# An antibody Fv against a 14.8 kDa protein of phage LZ1

This site mixes acidic side chains, which are costly to strip of water, with small polar groups and exposed hydrophobic patches. A binder has to accommodate them all on one surface. The target is the uncharacterized 14.8 kDa protein from the frd-Gp32 intergenic region of Enterobacteria phage LZ1.

Target sequence: MEIGKKYELNPHRIKSFIDISSSNANMVGIIQENGGWFEVKSILSLDGFDYVTEIICANGEIYNDDGMGDDYFELSEEEFYCFREYKEPTSEEDKVEDKVYDVTKIHCIVDENNVDEIIELLRKTFKA

Starting Fv: VH: QVQLQESGPGLVKPSQTLSLTCSFSGFSFDTSKLDIGWIRQPSGKGLEWLAYIEYNGSTSYNPSLKSRLTISKDTSKNQVSLKITSVTAADTAVYFCARAVRNKFAYWGQGTLVTVSS VL: DIQMTQSTSSLSASVGDRVTITCRASQRIYARLAWYQQKPGKAVKLLIYYASRLRSGVPSRFSGSGSGTDYTLTISSLQQEDFATYFCQQYASLPLTFGQGTKLEIK

All structures and effects on binding are computed, and none has been tested experimentally. Numbering is sequential along each chain. Binder residues carry VH or VL, and residues without a chain label belong to the target. Each mutant is built on the running best and compared with it.

## The VH loops at S22–N26 and M68–E74

Mutant 1 is VH K104R, in CDR-H3, where the lysine only grazes target Y72. The swap is predicted to be neutral, and the starting Fv remains the running best. The arginine forms a salt bridge with E74, but VL contacts with D47 and D66 are lost, which may offset the gain.

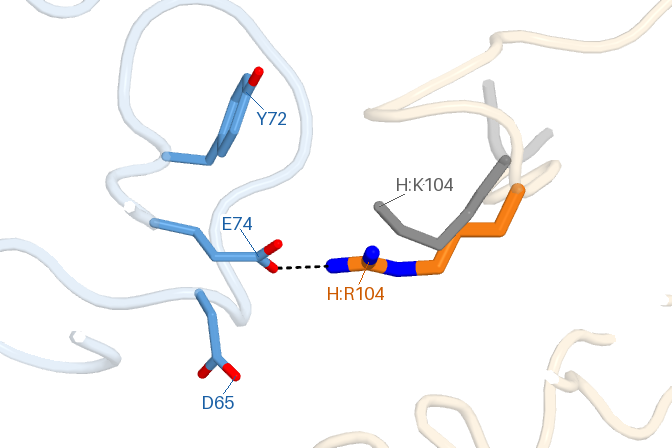
VH K104R beside target D65, Y72 and E74, with the old side chain in gray, the new one in orange and target residues in blue. Dashes in these pictures mark polar contacts in a single prediction; the text goes by what most predictions agree on, which may be fewer bonds.

Mutant 2 is VH Y55Q+R99Y+V101P. In CDR-H2, VH Y55 lies against S22, S23 and A25. In CDR-H3, VH R99 skims M68, G69 and D70, while VH V101 rests on Y72. Predicted affinity rises, and this becomes the running best.

The glutamine keeps contact with S23 and hydrogen-bonds to N26. The new tyrosine packs against M68 and bonds to the G69 backbone, and the proline stays on Y72. Elsewhere, VH D35 gains a hydrogen bond to S23 and VH R102 loses its salt bridge with E74. An amide plausibly suits the polar helix and a ring suits the methionine, but no single swap can take the credit.

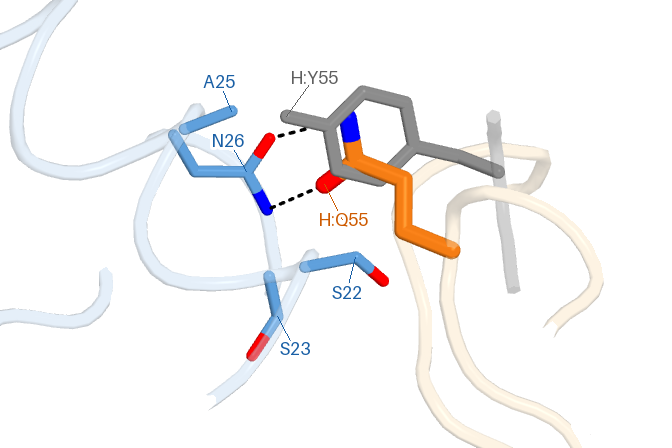
VH Y55Q with target S22, S23, A25 and N26.

Mutant 3 is VH K33T+P101W. The CDR-H1 lysine contacts N26 and forms a salt bridge with D70, and the proline sits against Y72. The pair underperforms in silico and is dropped. The tryptophan reaches S23 and M27 as well as Y72, while the threonine retains only a backbone hydrogen bond to N26. Losing the D70 bridge, some packing around M68 and the bond from VH D35 to S23 may outweigh what the larger ring adds.

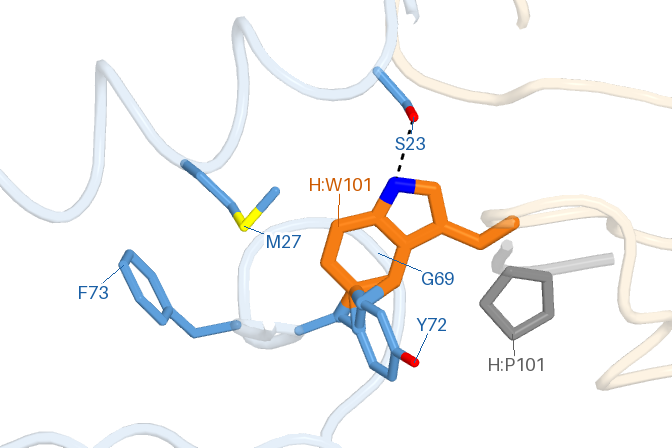
VH P101W among target S23, M27, G69, Y72 and F73.

Mutant 4 repeats VH K104R on the new background, where the lysine hydrogen-bonds to Y72 and pairs with E74. Here the swap is expected to enhance affinity, and it is carried forward. The arginine keeps the E74 salt bridge without the Y72 bond, so the contacts show no obvious gain. One possibility is that its broad guanidinium group matters more now that VH R102 no longer bridges to E74.

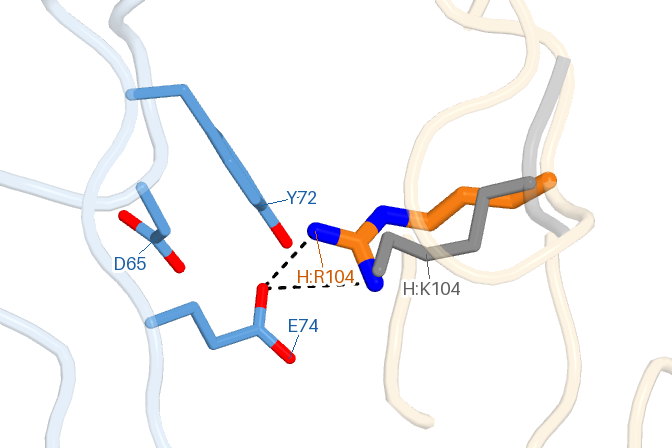
VH K104R near target D65, Y72 and E74.

Mutant 5, VH D35E, lengthens the CDR-H1 acid that hydrogen-bonds to S23. Predicted affinity decreases, so the aspartate stays. The glutamate keeps the bond and adds packing against S23. Farther away, new salt bridges appear and VL G68 loses its backbone bond to D47. These contacts do not readily explain the decline.

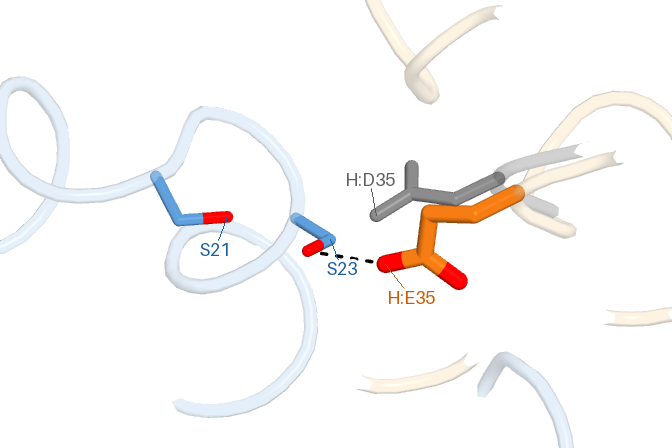
VH D35E with target S21 and S23.

Mutant 6 is VH D35E+N56D. VH D35 bonds to S23, and VH N56 in CDR-H2 holds S22 through packing and through backbone and side-chain hydrogen bonds. Predicted affinity is about unchanged, and neither swap is kept. Both new residues preserve those contacts, and the glutamate also packs against S23. Since VH D35E alone is unfavorable, VH N56D may be compensating for it.

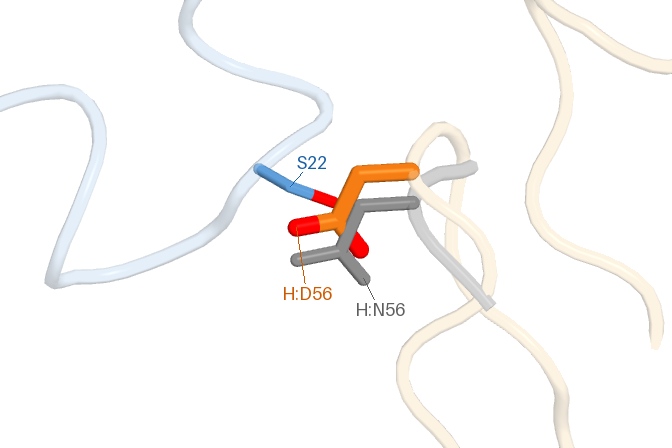
VH N56D next to target S22.

## CDR-L2 on the target's strands

Mutant 7 is VL Y50I. The tyrosine covers L44, L46 and Y51, and both touches and hydrogen-bonds to E74. The swap is predicted to be deleterious and is discarded. Isoleucine still meets L44 and Y51 but loses L46 and E74. The position appears to suit a side chain that can span the hydrophobic patch and also offer a hydroxyl to the acid at its edge.

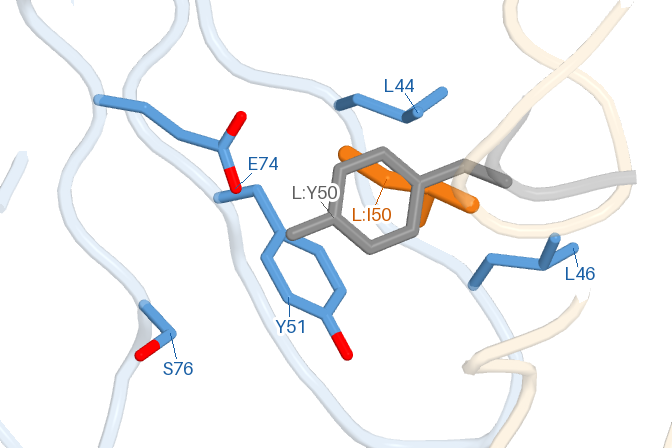
VL Y50I against target L44, L46, Y51, E74 and S76.

## The VH contacts and the interface periphery

Mutant 8 is VH I36V+Q55Y+Y99R, which restores two starting residues. VH I36 has no stable target contact, VH Q55 touches S23 and bonds to N26, and VH Y99 lies on M68. Predicted affinity falls sharply, and the running best stands.

The valine stays clear of the target. The tyrosine contacts S22 and A25 without the N26 bond, the arginine only brushes M68 and G69, and VH K33 loses its bridge to D70. A looser hold on both the helix and the M68 loop is a likely cause, though the swaps cannot be separated.

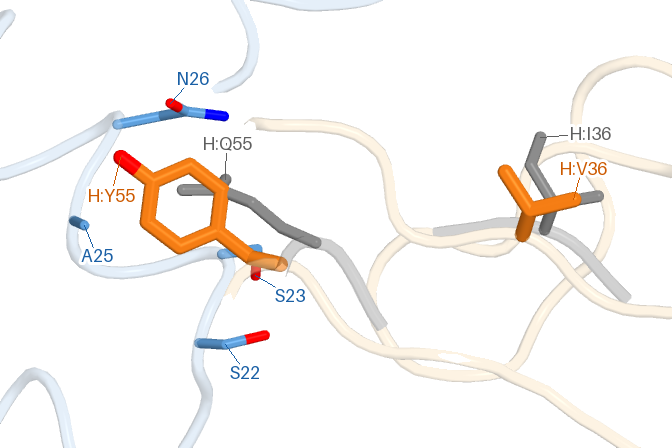
VH I36V+Q55Y with target S22, S23, A25 and N26.

Mutant 9 is VH T31Y+D35E+A100G. Of the old residues, only VH D35 engages the target consistently, through S23. The combination is predicted to be neutral and is not adopted. The glutamate maintains that bond, while neither the CDR-H1 tyrosine nor the CDR-H3 glycine finds a lasting contact. Any compensation for the glutamate is presumably indirect.

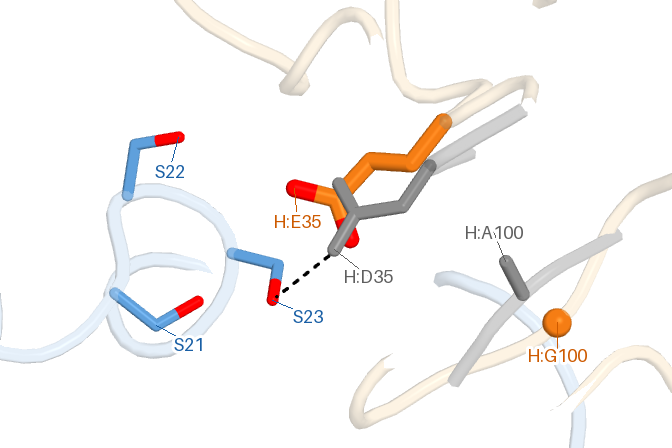
VH D35E+A100G with target S21, S22 and S23.

Mutant 10 is VH D35E + VL L94T. The aspartate bonds to S23, and the CDR-L3 leucine has no regular partner on the target. Predicted affinity holds level, leaving the running best as it is. The glutamate bonds to and packs against S23, the threonine stays off the interface, and VH R102 regains its bridge to E74. VL L94T may offset the cost of the longer acid, though not through any direct contact.

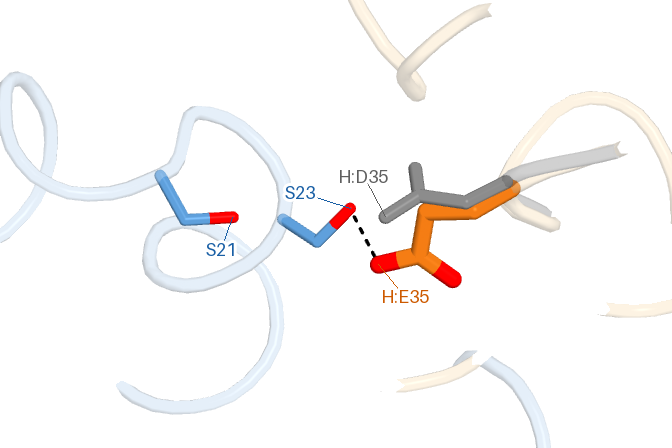
VH D35E alongside target S21 and S23.

## CDR-H3 and the VL loops around E74, E78 and E79

Mutant 11 is VH R102I + VL Y30H+Y50W. VH R102 bonds to the E74 backbone and pairs with E79. VL Y30, in CDR-L1, lightly touches D47 and Y51, and VL Y50 spans the strand patch and E74. The mutant underperforms severely in silico and is rejected. The Fv cannot be placed reliably on the target, so no new contacts can be assigned. Removing the charge that faces E79 is a plausible cause, but either VL swap could contribute.

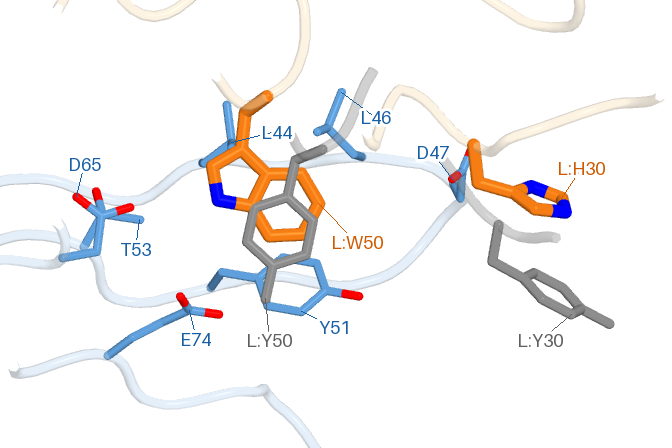
VL Y30H+Y50W with target L44, L46, D47, Y51, T53, D65 and E74.

Mutant 12 is VH Y99F+R104I. The tyrosine rests against M68, and the arginine forms a salt bridge with E74. The pair is expected to reduce affinity greatly and is not retained. The modeled complex is too uncertain to read contacts from. Phenylalanine preserves the ring whereas isoleucine removes the charge, so VH R104I is the likelier cause, although the lost hydroxyl is not tested separately.

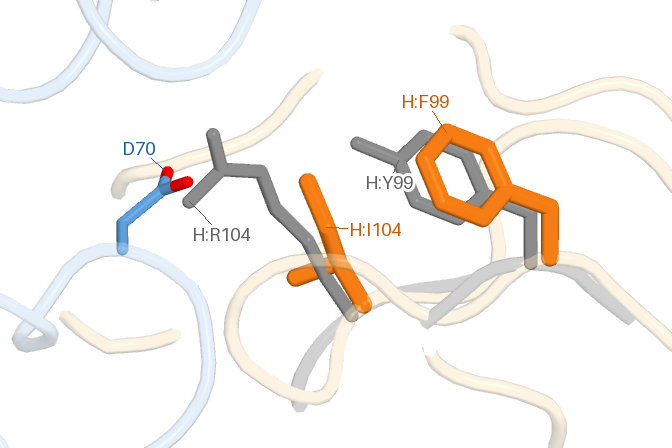
VH Y99F+R104I near target D70, with the old binder superimposed on the new pose.

Mutant 13 is VL R32F, in CDR-L1, where the arginine hydrogen-bonds to Y51 and pairs with E78. This swap is predicted to be strongly deleterious, and the arginine stays. No dependable binding mode emerges. Here the loss traces to a single position, probably because a phenyl ring can neither balance the charge of E78 nor replace the hydrogen bond.

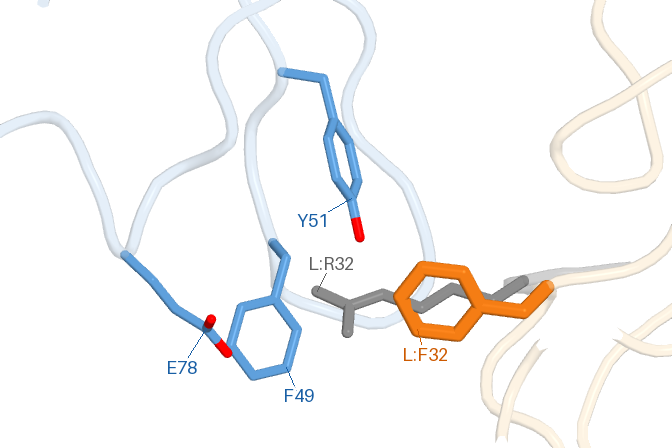
VL R32F with target F49, Y51 and E78.

## The S22–N26 helix and the M68 loop

Mutant 14 is VH N56D + VL L94T. The asparagine packs against and hydrogen-bonds to S22, while the leucine makes no persistent contact. Predicted affinity increases slightly, and both swaps join the running best. The aspartate reproduces the S22 contacts and the threonine remains off the target, so the contacts leave this small gain unexplained. It does fit the apparent compensation in mutants 6 and 10.

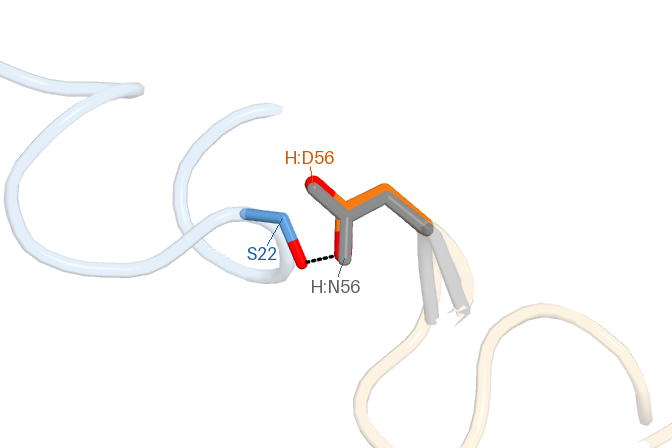
VH N56D beside target S22.

Mutant 15 applies VH D35E to this background, where the aspartate still bonds to S23. Predicted affinity falls, and the swap is dropped. The glutamate again keeps the bond and adds packing on S23, and VH Q55 gains contact with S22. The extra methylene may carry a conformational cost, masked in the neutral combinations, but the contacts themselves reveal no defect.

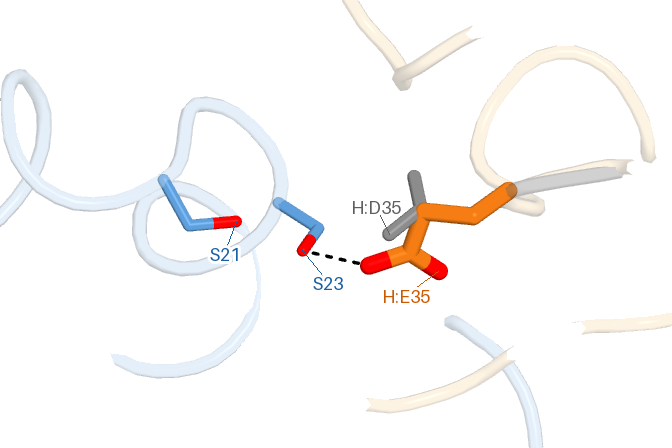
VH D35E near target S21 and S23.

Mutant 16 is VH Q55Y+Y99R. The glutamine touches S23 and bonds to N26, and the tyrosine lies against M68. Predicted affinity decreases steeply, and the running best is unchanged.

VH Y55 packs along S22, S23 and N26 without the hydrogen bond, while VH R99 touches M68 and bonds to the backbone of G67 and M68. VH K33 lets go of N26, and VH F27 leaves M68. The loss of hydrogen bonding to N26, shared with mutant 8, may be part of the reason. The large drop evidently does not require VH I36V, but the two reversions are never separated.

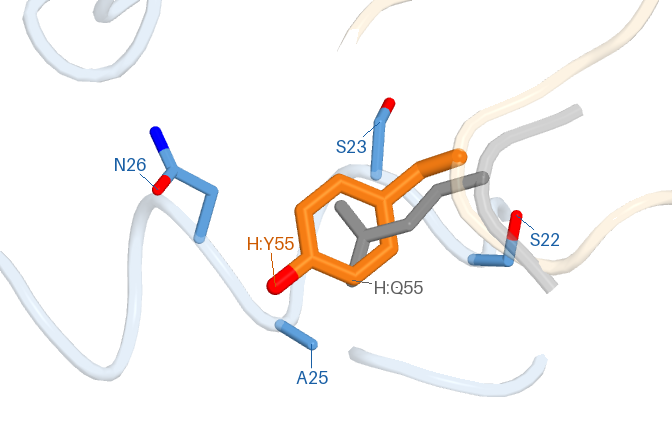
VH Q55Y against target S22, S23, A25 and N26.

## The whole interface

The overall best is mutant 14, which carries VH Y55Q+N56D+R99Y+V101P+K104R and VL L94T. It far outperforms the starting Fv in silico, and its interface is modeled with confidence.

Final Fv: VH: QVQLQESGPGLVKPSQTLSLTCSFSGFSFDTSKLDIGWIRQPSGKGLEWLAYIEQDGSTSYNPSLKSRLTISKDTSKNQVSLKITSVTAADTAVYFCAYAPRNRFAYWGQGTLVTVSS VL: DIQMTQSTSSLSASVGDRVTITCRASQRIYARLAWYQQKPGKAVKLLIYYASRLRSGVPSRFSGSGSGTDYTLTISSLQQEDFATYFCQQYASTPLTFGQGTKLEIK

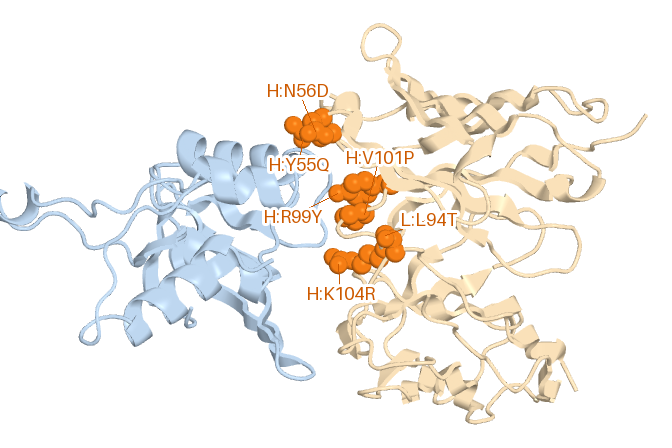
The final complex, with the target in pale blue, the binder in pale orange and side chains that differ from the start as orange spheres.

The predictions favor arginines facing the target's glutamates: VH R104 at E74, VH R102 at E79 and VL R32 at E78. Other acids pair with VH K33 (D70), VL R28 (D47) and VL R53 (D65), though the latter two positions are never varied.

On the hydrophobic patches, the models favor rings. VL Y50 covers L44, L46 and Y51 while bonding to E74. VH Y99 joins VH F27, VH F29 and VH Y107 around M68, and the compact VH P101 meets Y72. The helix is best matched by polar side chains, with VH Q55 at N26, the short VH D35 at S23, and VH E54 and VH D56 at S22. Support for VH Q55, VH D56, VH Y99 and VH P101 comes only from combined swaps.

The predictions argue most strongly against hydrophobic replacements for the glutamate-facing arginines, an effect isolated only for VL R32, and against restoring VH Y55 and VH R99 together. They also disfavor VL Y50I, VH K33T+P101W and VH D35E on its own. At this site, preserving charge pairs and hydrogen bonds appears to count for more than adding contact area.